Designing a nanobody against UPF0235 protein CCAX7_29610

The target is UPF0235 protein CCAX7_29610 from Capsulimonas.

Target sequence: MKKPAEPVQTRISVRLTPKASSNAVTDYADGVVTMRITAPPIEGAANAACCEFLAEALGVRKSQVSLVSGAKSRSKVLLVTEMPSDEAERRLTRLWETLRSAKRSSAE

Starting nanobody, numbered sequentially along the chain: QVQLVESGGGLVRTGGSLRLSCAASGSDLYIFATKWYRQAPGLQREWIATIFRWGETYYASSVEGRFTGSRENEETVYLYLNNLEPEDTAVYYCEVQALDTDPDYWGQGTQVTVSS

Every structure and outcome here is a computed prediction, and none is measured.

Variant 1. Following p.Tyr30Phe+p.Arg53Pro+p.Asp102Leu, the binder is predicted to bind far less tightly than the starting design, our first incumbent. The binder's Tyr30 hydrogen-bonds to the backbone of target Glu56, and its Asp102 forms a salt bridge with target Arg94. Neither new side chain can do that job, but with no reliable pose we cannot assign blame.

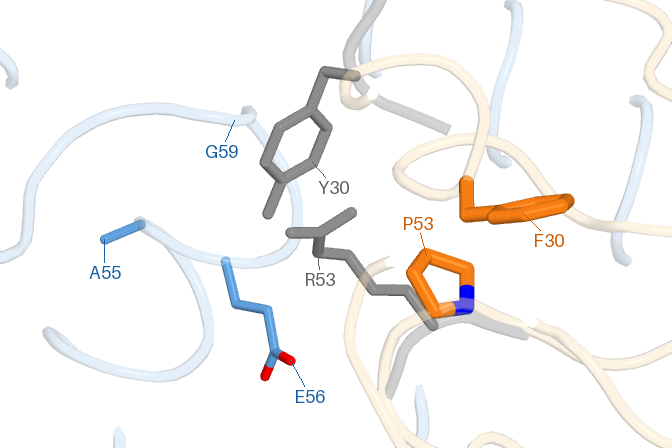
p.Tyr30Phe+p.Arg53Pro overlaid on the earlier pose, with old side chains gray, new ones orange, and target Ala55, Glu56 and Gly59 blue. Here and below, any dashes link polar atoms that lie close in one sampled model; only those that persist from model to model count as bonds in the text.

Variant 2. The predicted effect of p.Phe32Leu+p.Arg53Gly+p.Glu56Val on binding is a large reduction, and no trustworthy pose emerges. In the incumbent, binder Phe32 lies against target Arg94, Leu95 and Thr98. A smaller leucine may cover that helical surface poorly, although both CDR2 replacements could contribute.

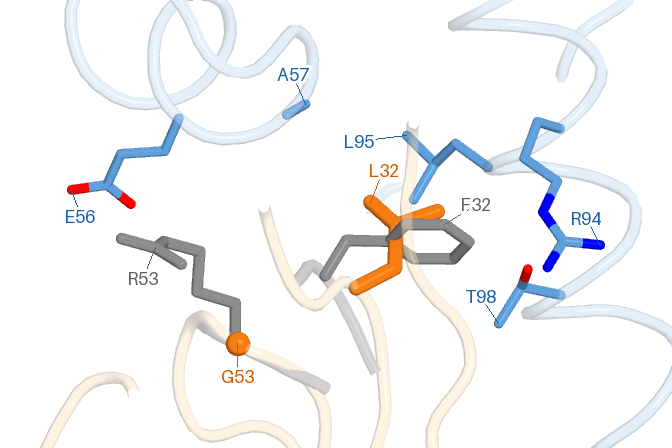
p.Phe32Leu+p.Arg53Gly with target Glu56, Ala57, Arg94, Leu95 and Thr98.

Variant 3. All told, the p.Ala98Asp+p.Asp104Asn variant is expected to bind about as well as the incumbent, which stays. Binder position 98 bonds to target Arg94 through its backbone, which aspartate does just as alanine does. The new Asn104 only grazes that arginine.

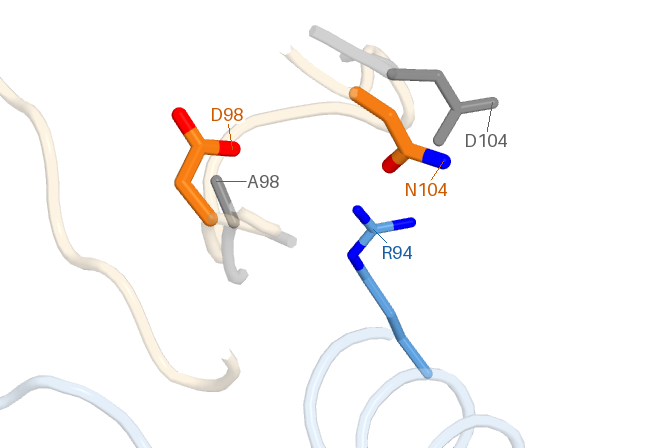
p.Ala98Asp+p.Asp104Asn beside target Arg94.

Variant 4. Carrying p.Phe32Lys+p.Phe52Val+p.Tyr58Arg, the modelled complex appears far less stable. These binder aromatics normally line the target helix from Arg94 to Ser106. Two positive charges and a small valine probably suit its nonpolar patches and basic neighbours badly, though the pose is too uncertain to tell.

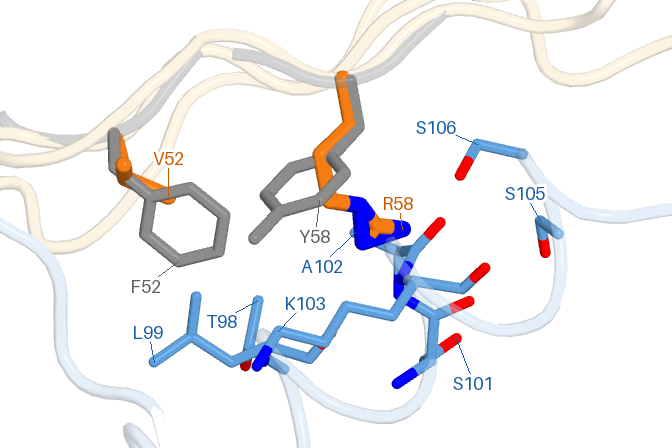
p.Tyr58Arg+p.Phe52Val overlaid on the earlier pose, near target Thr98, Leu99, Ala102, Lys103 and Ser106.

Variant 5. Incorporating p.Pro103Asp+p.Asp104Asn is predicted to boost affinity, and this becomes the incumbent. Neither CDR3 position previously holds a steady contact. Now the backbone of binder Asp103 and the side chain of Asn104 hydrogen-bond to target Arg94. Binder Gln97 also bonds to target Thr98, and binder Asp102 pairs with target Arg90. Since Asn104 brings no gain in variant 3, replacing the rigid proline may be what lets the loop settle.

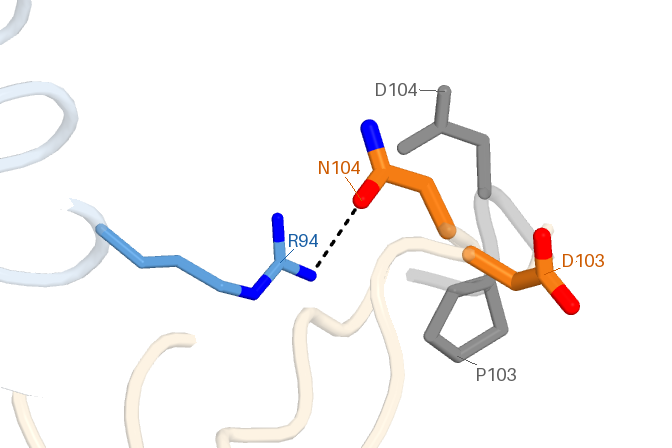
p.Asp104Asn+p.Pro103Asp beside target Arg94.

Variant 6. Following p.Trp54Tyr+p.Gln97Glu, we expect much weaker binding. Binder position 54 still touches target Phe53, and position 97 still bonds to target Thr98, while binder Glu56 loses target Ala24. That modest change hardly explains so large a drop.

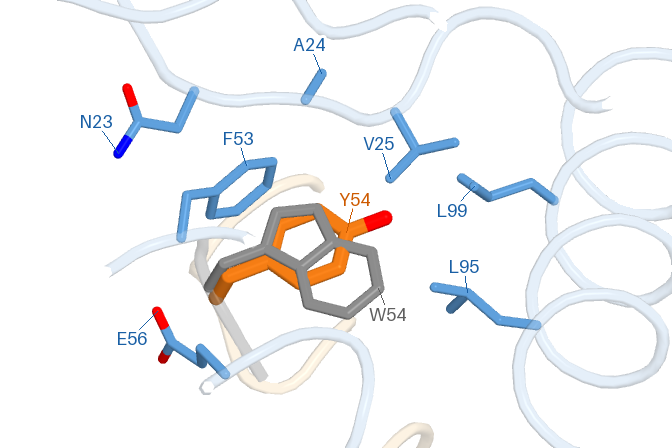
p.Trp54Tyr with target Asn23, Ala24, Val25, Phe53 and Leu95.

Variant 7. The computed effect of p.Phe32Tyr+p.Ala33His+p.Leu99Val is a large reduction in binding. Binder Tyr32 keeps only target Leu95, while binder His33 meets target Thr98. The shorter binder Val99 retains target Arg91 but loses Leu58, Leu95 and the backbone bond to Arg90. The bonds newly made by binder Gln97 and Asp103 also disappear, suggesting a disturbed fit despite a regained salt bridge to target Arg94.

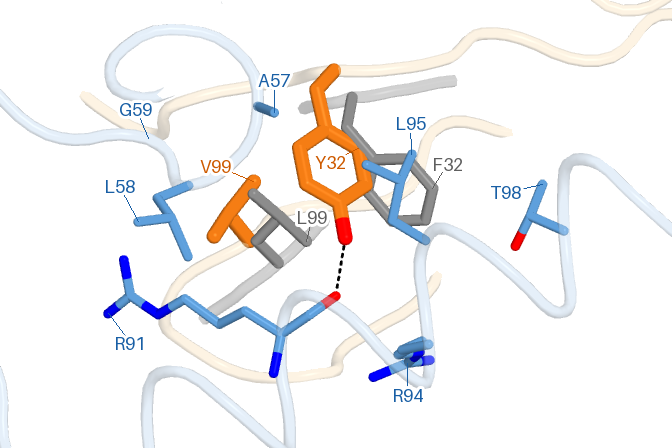
p.Leu99Val+p.Phe32Tyr with target Leu58, Arg91, Arg94, Leu95 and Thr98.

Variant 8. Overall, the p.Phe52Lys+p.Asp100Trp+p.Thr101Phe variant is predicted to bind far more weakly, with no dependable pose. Binder Phe52 normally covers target Thr98, Leu99 and Ala102, an unpromising place for a charge. The two bulky CDR3 rings may also crowd the loop beside target Arg90 and Arg94.

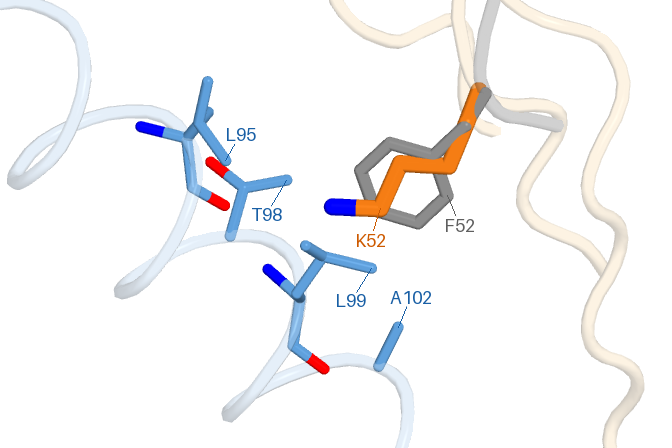
p.Phe52Lys overlaid on the earlier pose, near target Leu95, Thr98, Leu99 and Ala102.

Variant 9. With p.Glu56Gln+p.Ala98Asp+p.Asp100Tyr, the modelled complex appears more stable, giving us a new incumbent. Binder Gln56 and Asp98 keep their predecessors' contacts. Where binder Asp100 only brushes the target, Tyr100 rests against target Gly59 and Arg91, bonds to the Gly59 backbone, and uses its own backbone to bond to Arg90. Binder Trp54 also gains target Val25 and Ala57. The tyrosine, offering both a ring and a hydroxyl, is the likeliest contributor, but it is not tested alone.

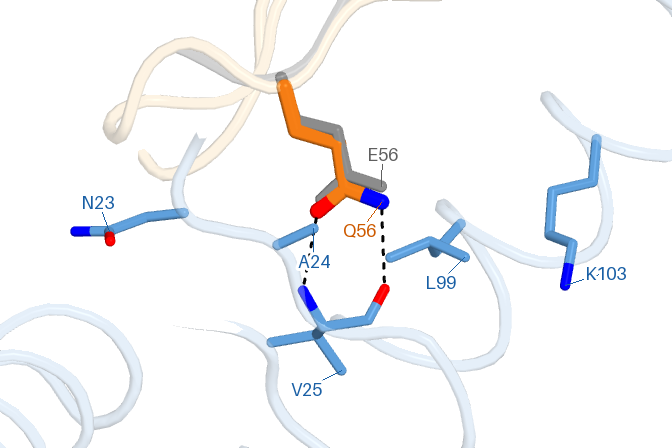
p.Glu56Gln with target Asn23, Ala24, Val25, Leu99 and Lys103.

Variant 10. Incorporating p.Ala33Ser+p.Phe52Leu+p.Leu99Trp is expected to reduce affinity sharply. Binder Leu99 fits against target Leu58 and Arg91, where tryptophan may be too large, and leucine at binder position 52 offers the target helix less surface. Without a credible pose, both ideas remain guesses.

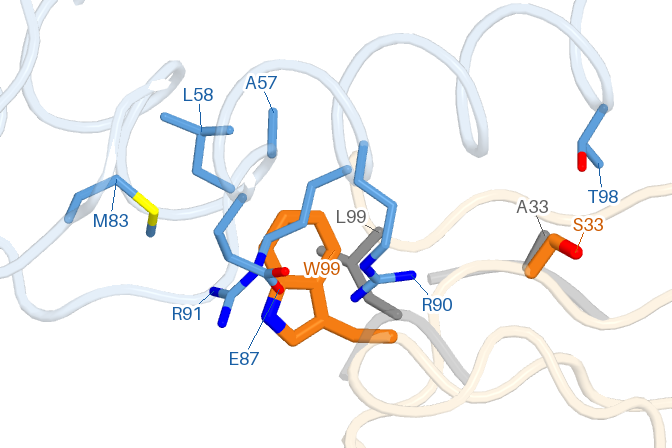
p.Leu99Trp+p.Ala33Ser overlaid on the earlier pose, near target Leu58, Arg90, Arg91 and Thr98.

Variant 11. Following p.Trp54Tyr+p.Tyr58Phe, predicted binding is far weaker. Binder Tyr54 keeps target Phe53 and picks up Leu95, but gives up Val25 and Ala57. Binder Phe58, lacking the hydroxyl, loses target Ser106. New salt bridges elsewhere do not compensate. Both variants with Tyr54 fare badly, which suggests this site prefers the broader indole.

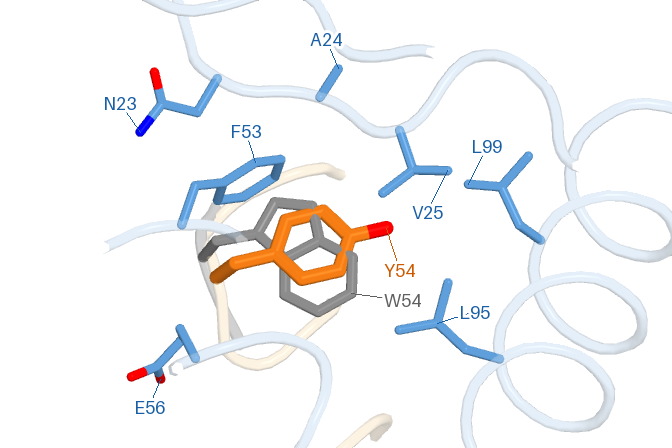
p.Trp54Tyr with target Val25, Phe53, Glu56 and Leu95.

Variant 12. The predicted effect of p.Leu99Tyr+p.Thr101Ser+p.Asp102Gly is a reduction in binding. Binder Tyr99 adds hydrogen bonds to the backbones of target Ala57 and Arg91. However, binder positions 99 through 102 all lose their links to target Arg90, including the Asp102 salt bridge. Releasing that arginine plausibly outweighs the new bonds.

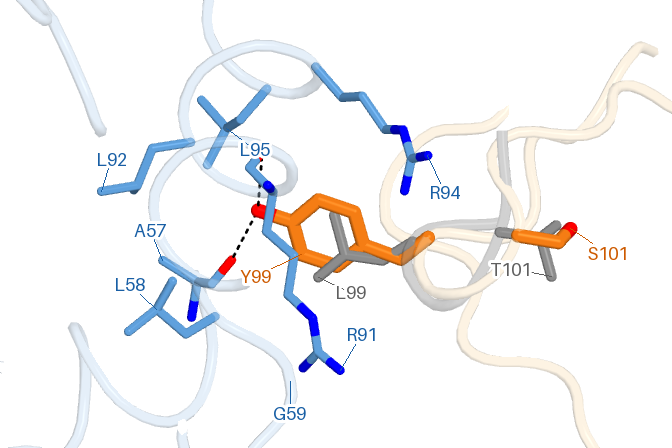
p.Leu99Tyr+p.Thr101Ser with target Ala57, Leu58, Arg91 and Arg94.

Variant 13. On balance, the p.Tyr30His+p.Trp54Lys variant is computed to bind much more weakly, and its placement is uncertain. A charged, flexible lysine seems a poor substitute for binder Trp54 against target Val25, Phe53 and Ala57. Histidine may also fall short of the target Glu56 backbone that binder Tyr30 reaches.

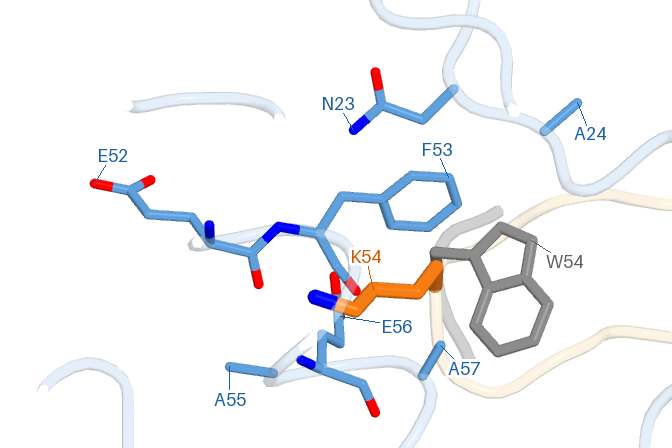
p.Trp54Lys overlaid on the earlier pose, near target Ala24, Phe53, Glu56 and Ala57.

Variant 14. Carrying p.Tyr30Met+p.Tyr59His+p.Asp98Pro, the predicted complex appears less stable. Binder Met30 still touches target Gly59 but cannot supply the hydrogen bond to target Glu56. Binder His59 stays peripheral, and Pro98 keeps the backbone bond to target Arg94. Meanwhile binder Leu99 leaves target Leu58 and binder Tyr100 leaves target Gly59, so CDR3 seems to shift.

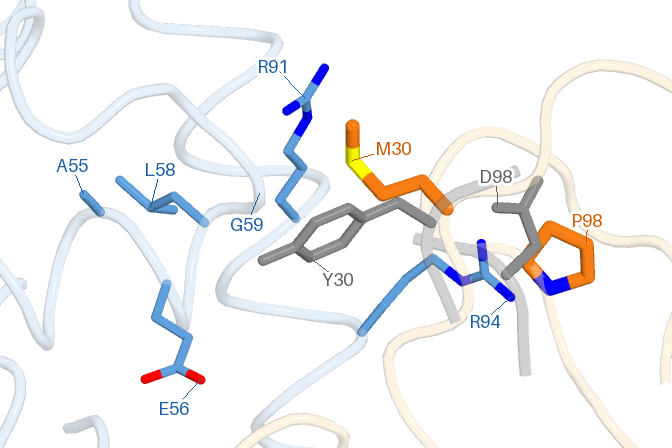
p.Tyr30Met+p.Asp98Pro with target Glu56, Leu58, Gly59, Arg91 and Arg94.

Variant 15. Incorporating p.Lys35Ser+p.Arg53Pro+p.Asp98Pro is predicted to lower affinity. Binder positions 35 and 53 surrender only glancing contacts, and Pro98 again bonds to target Arg94. Yet binder Trp54 loses target Val25, and binder Tyr100 loses its packing on target Gly59 and its bond to Arg90. Both Pro98 variants loosen Tyr100, hinting that this proline reshapes the loop.

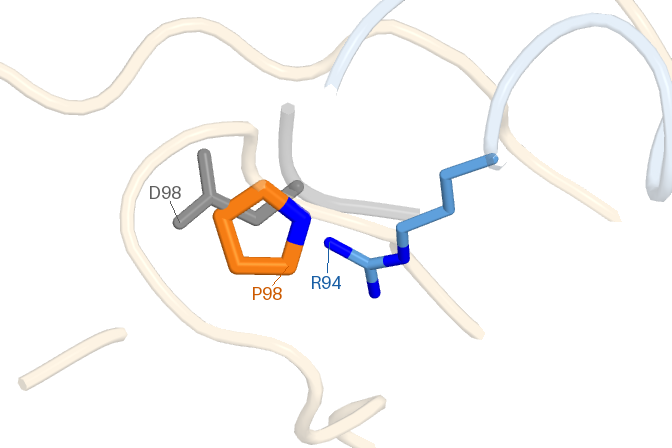
p.Asp98Pro beside target Arg94.

Variant 16. Following p.Tyr30Trp+p.Asp103Ser, the binder is expected to bind about as tightly as the incumbent, which stays. Binder Trp30, also an aromatic hydrogen-bond donor, preserves the bond to the target Glu56 backbone and the contact with Gly59. Binder Ser103 keeps the backbone bond to target Arg94, suggesting that a charge is dispensable at 103.

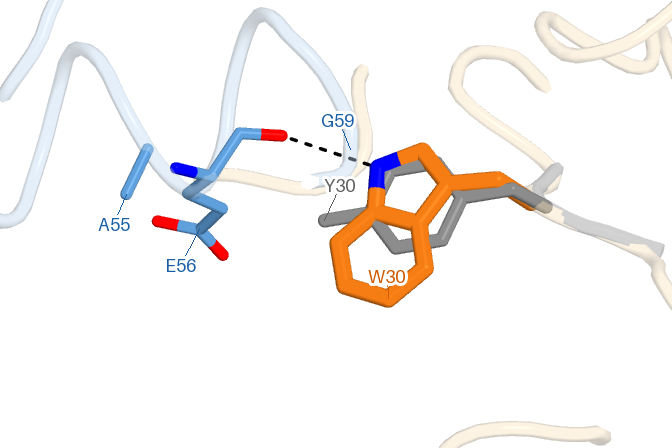
p.Tyr30Trp with target Ala55, Glu56 and Gly59.

The best design overall is variant 9, which carries p.Glu56Gln+p.Ala98Asp+p.Asp100Tyr+p.Pro103Asp+p.Asp104Asn. It has a confidently modelled interface and is predicted to bind far better than the start.

Final sequence: QVQLVESGGGLVRTGGSLRLSCAASGSDLYIFATKWYRQAPGLQREWIATIFRWGQTYYASSVEGRFTGSRENEETVYLYLNNLEPEDTAVYYCEVQDLYTDDNYWGQGTQVTVSS

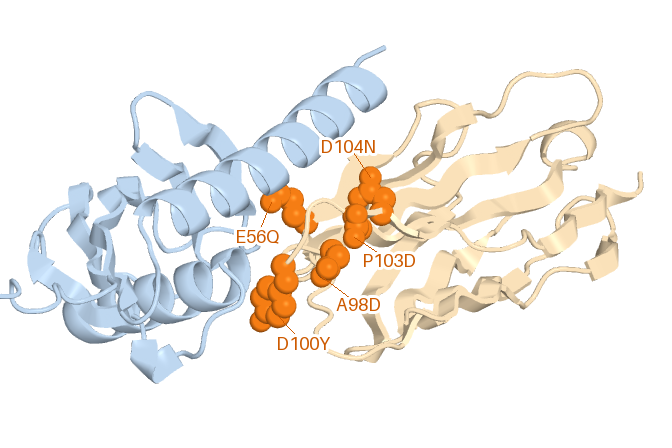
The whole final complex, with the target pale blue, the binder pale orange, and side chains that differ from the start as orange spheres.

So what does this target want? The predictions favor aromatics along its long helix: binder Phe32 at target Arg94, Leu95 and Thr98, binder Phe52 at target Thr98 and Leu99, and binder Tyr58 from target Leu99 to Ser106, supported by framework Trp47. They also favor binder Trp54 against target Val25, Phe53 and Ala57, and tyrosine or tryptophan at binder position 30 to bond to the target Glu56 backbone.

In CDR3, they favor a medium-sized leucine at 99, a tyrosine at 100 reaching target Gly59, and a loop that holds target Arg90 and Arg94. Much of that hold comes from the binder's backbone, helped by an acid at 102 and an asparagine at 104. Aspartate or serine serves at 103.

The predictions disfavor shrinking the core aromatics or replacing them with positive charges, resizing binder Leu99, removing the acid at 102, and placing proline at 98 or 103. Because every variant combines replacements, each of these single-position preferences remains an inference.